Substitutions in a minibinder for a SmpA/OmlA domain protein

The target is a lipoprotein SmpA/OmlA domain-containing protein from a Flammeovirgaceae bacterium.

Target sequence: MINHILLYKPNIDKLSTKTFILSIKFKYFAYLVVVLCSCYPTPKVQGFDQNQWEKDLVECNNYRTKQGAPLLINQKDVVLGSNQNEIISLLGSPTKQRLDKRNRKFFFYQLNCENTIELSIRFNAIGAAKEIMIVN

Starting binder sequence: SRLIRIVRNAVRNLVEGSPQQKPRAQKLLRLVVKRVREKGESEETRREMIELLRSALREPGVDKEFIREIIKLLQ

Co-folded model of the target and the binder:
């Protein structure tokens, strides 16, 4: 029944084409918005190699202890104030997380394969990084 | 063990990770496979990795073909 109502107007190609293009543009705009909302900007730490950081716990080349962590500590002004998603964009998922009862969240990143050194990032109650330190 | 923790966290990200984190988890699992194949790993550790990966096969929306590929390479 609906097709019969629309059949009298199917030859208005200019209107149908504009409506179809507008629908496509809206779908791609909504998709673009969702993608942008899901992808957080990465804090720009000069000299930091995310690939070497990510693979260091598998390959055990001491990149995290010798280069990665020092770069983060020496450039903490770039790292502090970042939210959890921005930190994850930079460093990947933490090795472990801890949430205390005062709504303070900690990310811990293992720094060496022997698991004797960690990087600790503390977030305040609104989710902004407030402390970054090496813990032995 | 360290590799077990890496696999556990990567599997969690395959299931519930953001669109940005899922490809990173896949890359990390391929690195683990490479490490295991090049340097070896105990049968018990490989079995535990496979068990973690199999648990993810039950989850909706996960890339099952990828997980099956990784399991095959660990066997």
């Amino acid at each position: 029944m609906i097709n019969h109502i629309l059949l009298y107007k199917p030859n208005i190609d200019k209107l149908s084409t504009k409506t179809f293009i507008l629908s496509i543009k809206f779908k791609y705009f909504a998709y673009l918005v969702v993608v942008l909302c899901s992808c957080y900007p990465t804090p720009k730490v000069q000299g930091f190699d995310q690939n070497q950081w990510e693979k260091d716990l598998v390959e055990c080349n001491n990149y995290r202890t010798k280069q990665g962590a020092p770069l983060l500590i020496n450039q903490k002004d770039v790292v502090l104030g970042s939210n959890q998603n921005e930190i994850i964009s930079l460093l990947g998922s933490p090795t472990k997380q801890r949430l205390d009862k005062r709504n303070r969240k900690f990310f811990f990143y293992q720094l060496n394969c022997e698991n004797t050194i960690e990087l600790s990032i503390r977030f305040n109650a609104i989710g902004a990084a407030k402390e970054i330190m090496i813990v032995n | 063990s360290r590799l077990i923790r890496i696999v556990r966290n990567a599997v969690r990200n395959l299931v519930e990770g953001s669109p940005q984190q899922k490809p990173r988890a896949q890359k990390l699992l391929r690195l683990v496979v490479k490490r295991v194949r090049e340097k070896g790993e105990s049968e018990e550790t490989r079995r535990e990795m496979i068990e973690l990966l199999r648990s993810a096969l039950r989850e909706p929306g996960v890339d099952k073909e990828f997980i099956r590929e990784i399991i095959k390479l660990l066997q």

Every structure and outcome here is a model's prediction, and none comes from an experiment.

1. What happens with Q20→L and L28→R in the binder? Prediction: The design ranks lower than the starting sequence, which remains the baseline for comparison. In the loop after helix 1, Q20 hydrogen-bonds to target S89, whereas leucine rests against target N85 and I88. In helix 2, R28 reaches further than leucine, forming a salt bridge with target E54 and a hydrogen bond to the target's S93 backbone. However, it also approaches the positive target R64, and binder R24 loses its own bridge to E54. The new arginine may simply displace one charge pair while adding repulsion.

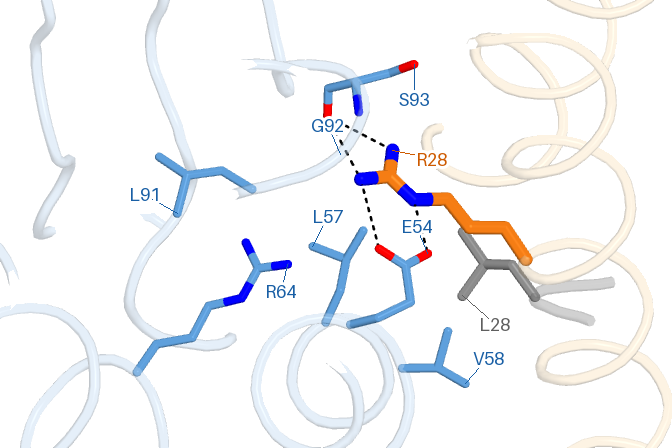
L28→R is shown near target E54, L57, R64 and S93, with the old side chain in gray, the new one in orange and target residues in blue. Each close-up shows one of several predicted models, with close polar atoms joined by dashes; the description keeps to bonds found in a majority of the models.

2. How does the binder fare with E48→A and I70→A? Prediction: Computed binding goes up, and this design becomes the baseline. The positions lie in helices 3 and 4, and neither makes a lasting contact with the target before or after. Alanine favors helices, so an effect on the binder's own fold is possible, but the contacts do not explain the gain.

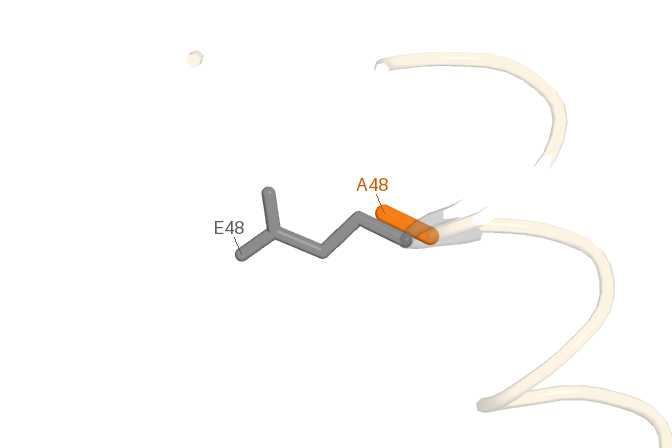
E48→A is shown, with no target residue near enough to be drawn.

3. What do R2→I and R5→H do in the binder's first helix? Prediction: They bring a large loss, and the baseline stays. R2 hydrogen-bonds to the backbone of target L57, and R5 to target Q110. Isoleucine lies against L57 and Q110 but has no polar group to offer, while the shorter histidine bonds to the target's P94 backbone instead. The binder shifts, giving up its hydrogen bonds to target S89 and S93. Losing both polar links at this end may be what lets it move.

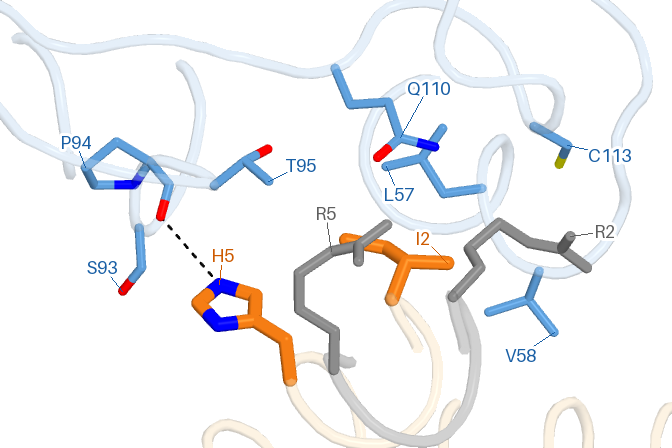
R2→I and R5→H are shown with target L57, P94, T95, Q110 and C113.

4. Suppose the binder carries R5→L and Q20→H. How does it compare? Prediction: It is inferior by the score and is set aside. Leucine cannot reproduce the hydrogen bond from R5 to target Q110 and only grazes target T95. H20 sits against target C39 in place of bonding to S89, and neighboring binder Q21 loses contact with target I88. The changes on either side could account for the decline.

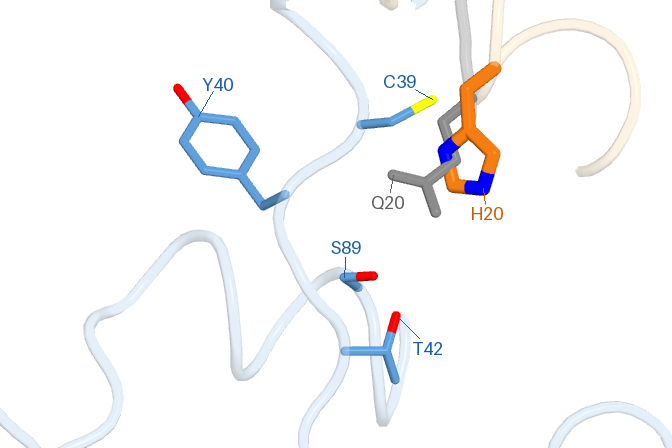
Q20→H is shown with target C39, Y40, T42 and S89.

5. What is the effect of L3→F with Q20→M? Prediction: The pair is predicted to be harmful and is not kept. Binder L3, in helix 1, only brushes target L57 and V58, and the larger phenylalanine gains nothing, just brushing V58. Methionine trades the hydrogen bond to target S89 for nonpolar contact with I88 and S89. Binder R24 again loses its salt bridge to target E54, which may outweigh the hydrogen bonds gained along helix 1.

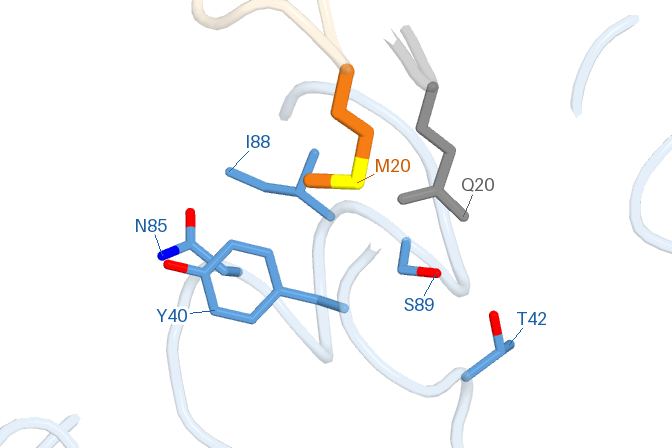
Q20→M is shown with target Y40, N85, I88 and S89.

6. Where do P19→H and Q20→S, both in the binder's loop, leave the design? Prediction: It ranks lower, so the baseline is unchanged. P19 makes light contact with target S38, and Q20 bonds to target S89, but neither replacement keeps a stable contact. Binder Q21 also comes away from target I88. Serine is polar but probably too short to span the gap, and removing proline may loosen the loop.

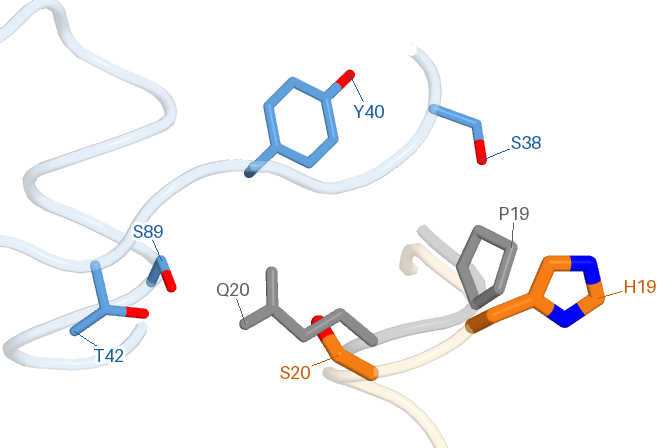
P19→H and Q20→S are shown with target S38, Y40, T42 and S89.

7. What follows from L28→H and V32→M in the binder's second helix? Prediction: Computed binding goes down sharply, and both are dropped. In the baseline, both residues lie at the edge of contact with target V58, and L28 also skirts target E54. The model cannot place the variant reliably, so its contacts are unknown. A polar ring and a longer side chain might disturb the way this helix sits, though the light original contacts explain little.

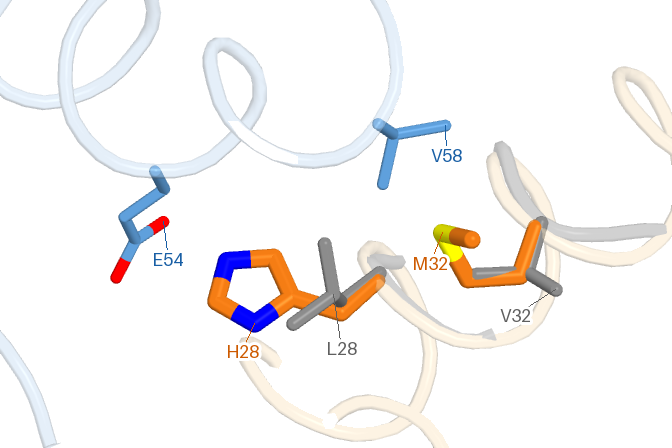
L28→H and V32→M are shown near target E54 and V58, with the variant overlaid on the earlier pose.

8. How does Q20→H combine with V32→P? Prediction: The result is far inferior by the score and is discarded. Binder Q20 originally bonds to target S89 and V32 lies near target V58, but no dependable binding arrangement emerges for the variant. Proline lacks the backbone NH that a helix needs, so it plausibly distorts helix 2. Histidine at position 20 also appears in the lower-ranked design 4 and may share the blame.

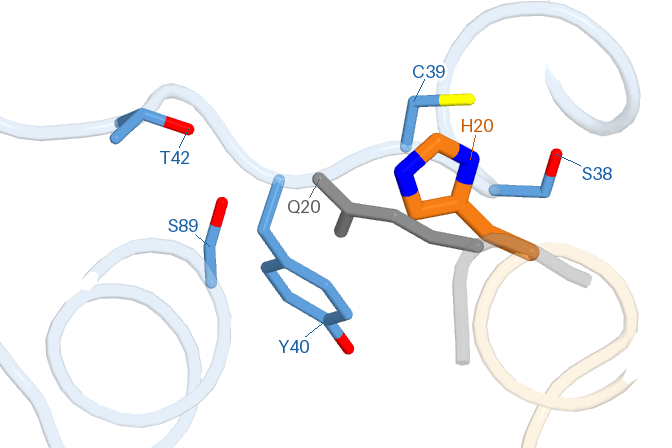
Q20→H is shown near target S38, C39, Y40 and S89, with the variant overlaid on the earlier pose.

9. What if the binder takes N13→F and L31→I? Prediction: The pair is predicted to be very harmful, and the baseline holds. N13, in helix 1, hydrogen-bonds to target S93, while L31, in helix 2, leans on target K55. The variant's position on the target is uncertain. Phenylalanine cannot make that hydrogen bond, and isoleucine, though as nonpolar as leucine, branches closer to the backbone and may fit differently.

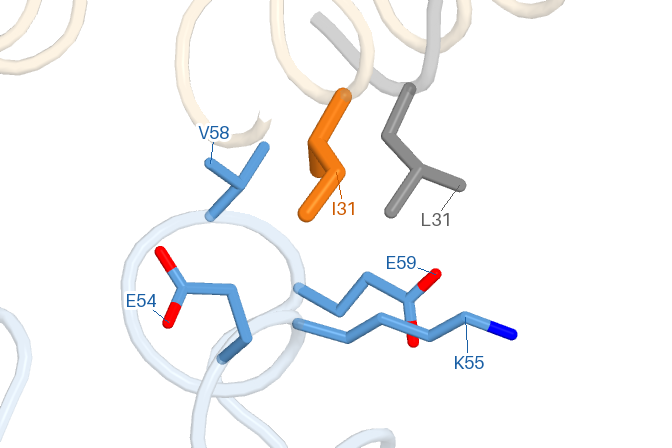
L31→I is shown with target E54, K55, V58 and E59.

10. How does the design respond to N13→L and R24→L? Prediction: It ranks much lower and is not carried forward. Binder N13 bonds to target S93, and R24, in helix 2, links the target's E54 side chain and S89 backbone. Leucines can supply none of these polar interactions. That probably explains why the model finds no convincing placement, although the two substitutions cannot be weighed separately.

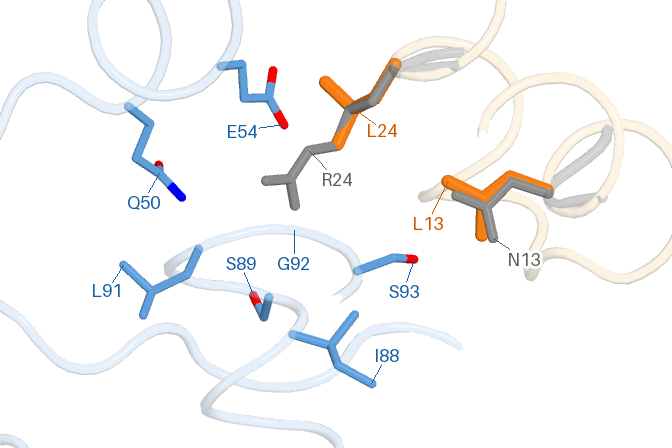
N13→L and R24→L are shown near target E54, S89 and S93, with the variant overlaid on the earlier pose.

11. What comes of pairing R5→L with L31→Y? Prediction: There is a large loss, and neither is retained. Binder L5 no longer reaches target T95 or Q110. Y31 keeps the contact with target K55 and extends to E59, but the binder moves, losing its hydrogen bonds to target S89 and S93 and the contact between binder I6 and target L57. R5→L is also in design 4, where the loss is smaller, so the bulky tyrosine may contribute to the displacement.

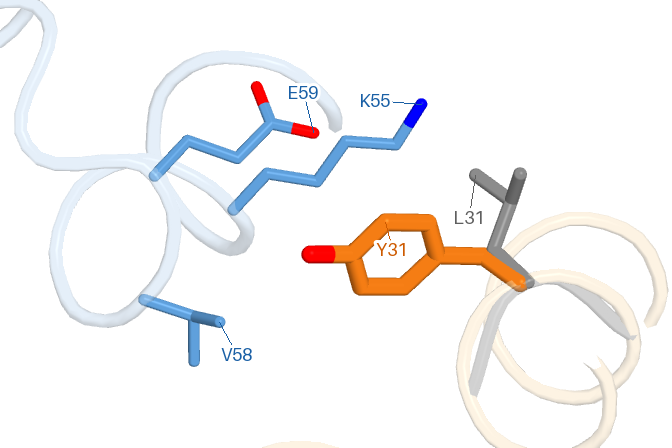
L31→Y is shown near target K55, V58 and E59, with the old binder overlaid on the new pose.

12. What do R5→N and K27→R do together? Prediction: The pair is predicted to be harmless, ranking about level with the baseline, which stays. Binder N5 lacks the arginine's contacts with target T95 and Q110. In helix 2, R27 replaces the lysine's hydrogen bond to target N51 with a salt bridge to target E54. The new charge pair may offset what is lost, or R5 may matter less than its contacts suggest.

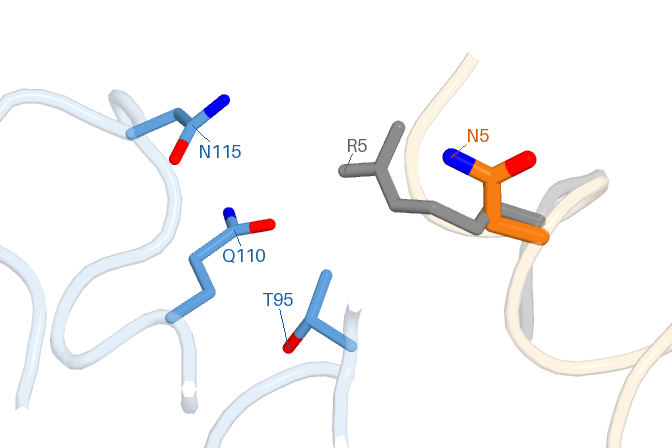
R5→N is shown with target T95, Q110 and N115.

13. How do N9→L and N13→D in the binder's first helix affect it? Prediction: The design is superior by the score and becomes the baseline. L9, like the asparagine before it, only skims target P94 and T95. D13 preserves the hydrogen bond to target S93, and its charged carboxylate may be a better acceptor, while leucine may steady the helix. Elsewhere, binder R2 gains contacts with target V58 and C60, and I6 with V58. Binder Q20 loses its bond to target S89, so that bond appears dispensable.

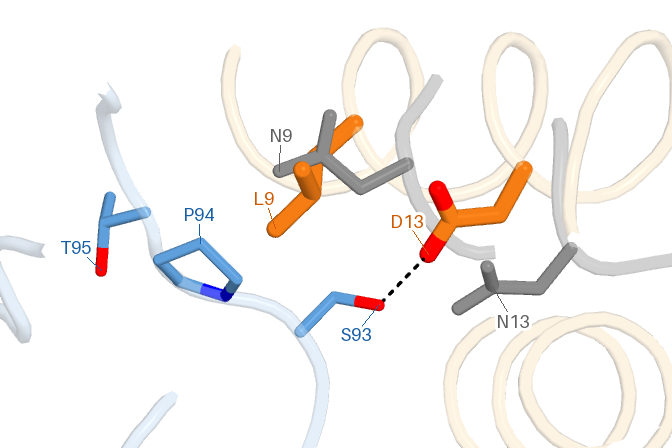
N9→L and N13→D are shown with target S93, P94 and T95.

14. What happens on introducing R5→S and R35→Y? Prediction: Computed binding goes down steeply, leaving design 13 as the baseline. Binder R5 bonds to target Q110, and R35, in helix 2, lies against target V58. The variant has no trustworthy placement. Because design 12 tolerates a short polar residue at position 5, suspicion falls partly on exchanging the flexible R35 for a rigid ring, but the different partners and baselines leave this open.

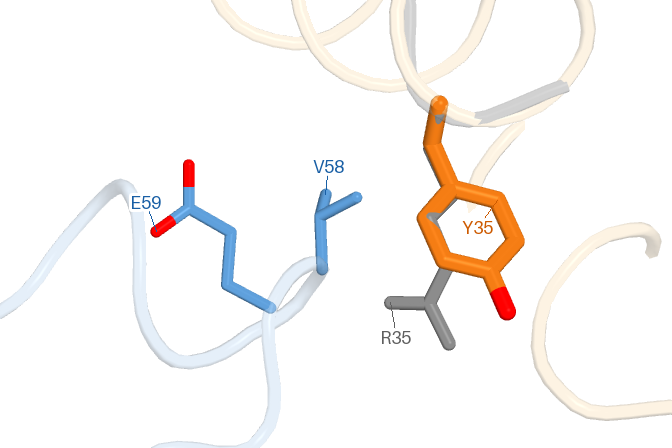
R35→Y is shown near target V58 and E59, with the variant overlaid on the earlier pose.

15. How does the binder do with R2→N and I6→V? Prediction: The pair is predicted to be helpful, and both join the baseline. N2 gives up the arginine's contacts with target V58 and C60, but keeps the hydrogen bond to the L57 backbone and the contact with C113, and adds a hydrogen bond to target Q110. V6 still meets target L57, though no longer V58. Binder R12 gains a bond to the target's P94 backbone. The smaller side chains may let helix 1 settle more favorably, with the amide bridging L57 and Q110.

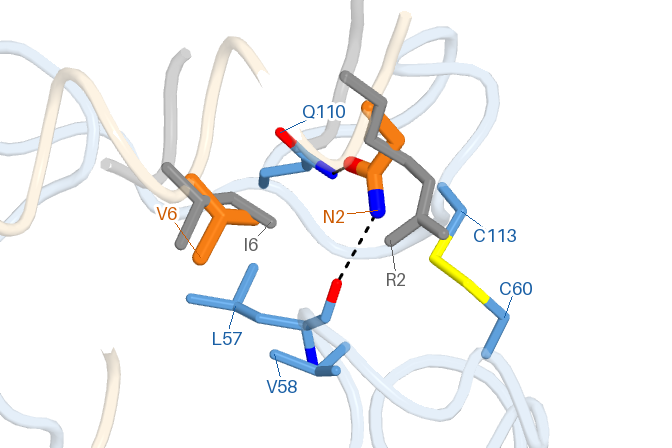
R2→N and I6→V are shown with target L57, V58, C60, Q110 and C113.

16. What is the result of N2→K with L31→P? Prediction: The design ranks far lower and is not adopted. Binder K2 still touches target C113 but makes neither of the asparagine's hydrogen bonds, to L57 and Q110. P31 retains target V58 and loses K55. On the same helix, binder K27 and R35 lose their packing against target E54 and V58, respectively, as might be expected if proline distorts helix 2.

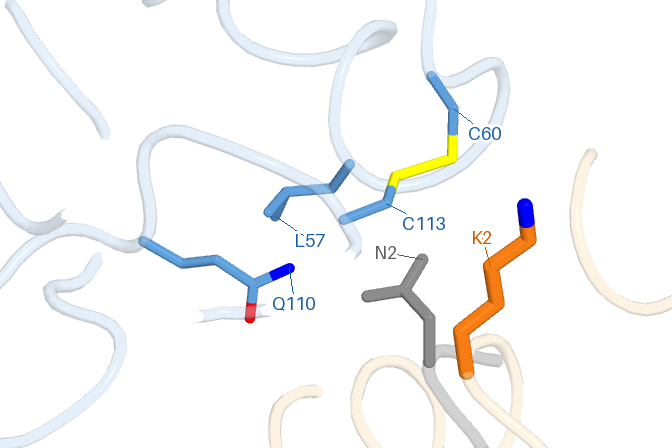
N2→K is shown with target L57, C60, Q110 and C113.

17. What do K27→Q and L31→N do in the binder's second helix? Prediction: They produce a heavy loss, so the baseline stands. K27 bonds to target N51 and pairs with E54, while L31 lies across target K55 and V58. The model cannot settle on a position for the variant. Neutral glutamine cannot form the salt bridge, and asparagine is a poor match for a nonpolar patch, so both are plausible causes.

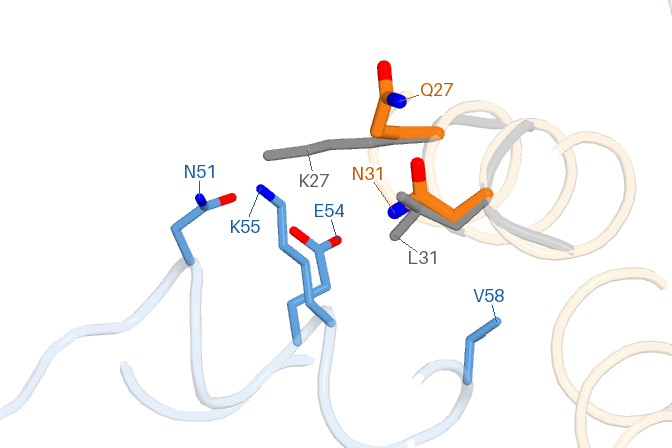
K27→Q and L31→N are shown near target N51, E54, K55 and V58, with the variant overlaid on the earlier pose.

18. How does Q20→M fare alongside R24→L? Prediction: The design is greatly inferior by the score and is set aside. In this baseline, binder Q20 contacts target Y40 and I88 and bonds to the N85 backbone, while R24 bonds to the backbones of target I88 and S89. Neither replacement can donate a side-chain hydrogen bond, and the modelled complex is unreliable. Q20→M accompanies a smaller loss in design 5, which suggests, without proving, that losing R24 matters more.

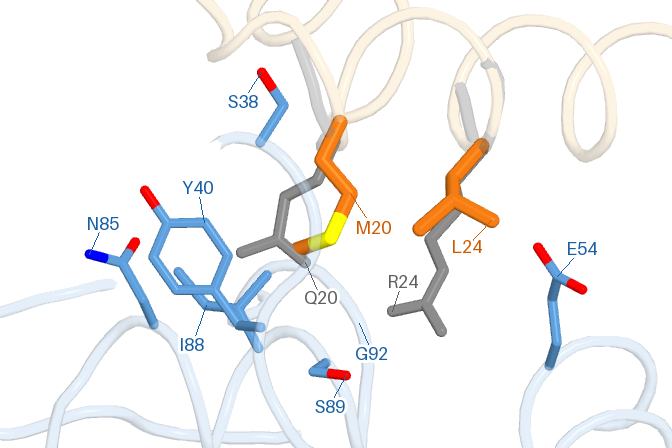
Q20→M and R24→L are shown near target Y40, N85, I88 and S89, with the variant overlaid on the earlier pose.

19. What about N2→H with R24→Y? Prediction: Computed binding goes down a great deal, and the baseline is retained. Binder N2 bridges target L57 and Q110, and R24 bonds to the target backbone while lying along S89 and G92. No credible arrangement is found for the variant. Both new rings can form hydrogen bonds, but they may lack the geometry of the compact amide and the long, flexible arginine.

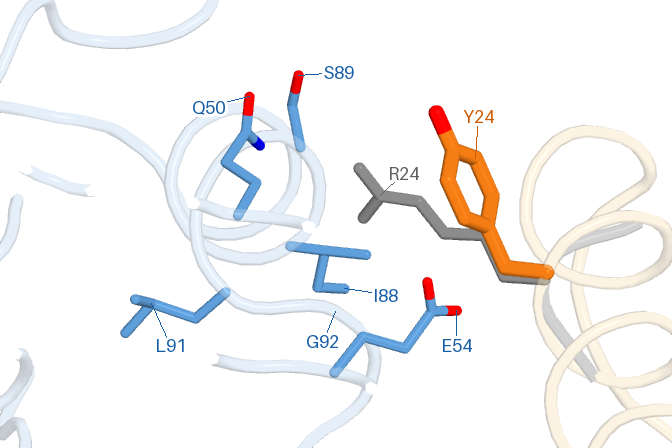
R24→Y is shown near target E54, I88, S89 and G92, with the variant overlaid on the earlier pose.

Design 15 is the best overall, carrying R2→N, I6→V, N9→L, N13→D, E48→A and I70→A. It ranks far higher than the starting binder, and its interface is predicted with confidence.

Final binder sequence: SNLIRVVRLAVRDLVEGSPQQKPRAQKLLRLVVKRVREKGESEETRRAMIELLRSALREPGVDKEFIREAIKLLQ

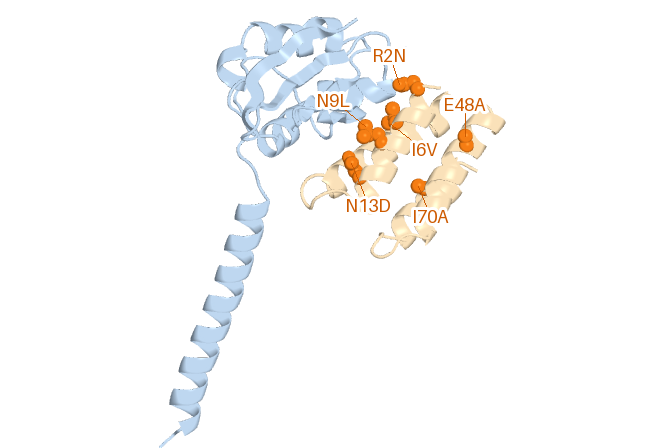
The final complex is shown with the target in pale blue, the binder in pale orange and the side chains that differ from the start as orange spheres.

What does this target want from a binder? Since the substitutions all come in pairs, preferences at single positions are inferences. Along binder helix 1, the predictions favor asparagine at position 2 to bridge target L57 and Q110, a small nonpolar residue at 6 against L57, and aspartate at 13 for target S93, accompanied by leucine at 9. R12 bonds to the target's P94 backbone, and R5 adds a link to Q110 that can be given up in at least one combination.

In the binder's loop and helix 2, the predictions favor glutamine at 20 beside target N85 and I88, arginine at 24 for the I88 and S89 backbone, and a positive side chain at 27 facing target E54. L28, L31 and R35 cover the target's K55, L57 and V58 patch. Every design that replaces R24 or L31 ranks far lower.

The predictions argue against proline within helix 2, nonpolar residues at 13 or 24, and a positive charge at 28 near target R64. They also show that extra contacts do not guarantee a higher rank, and that substitutions away from the interface, such as the alanines at 48 and 70, can improve computed binding.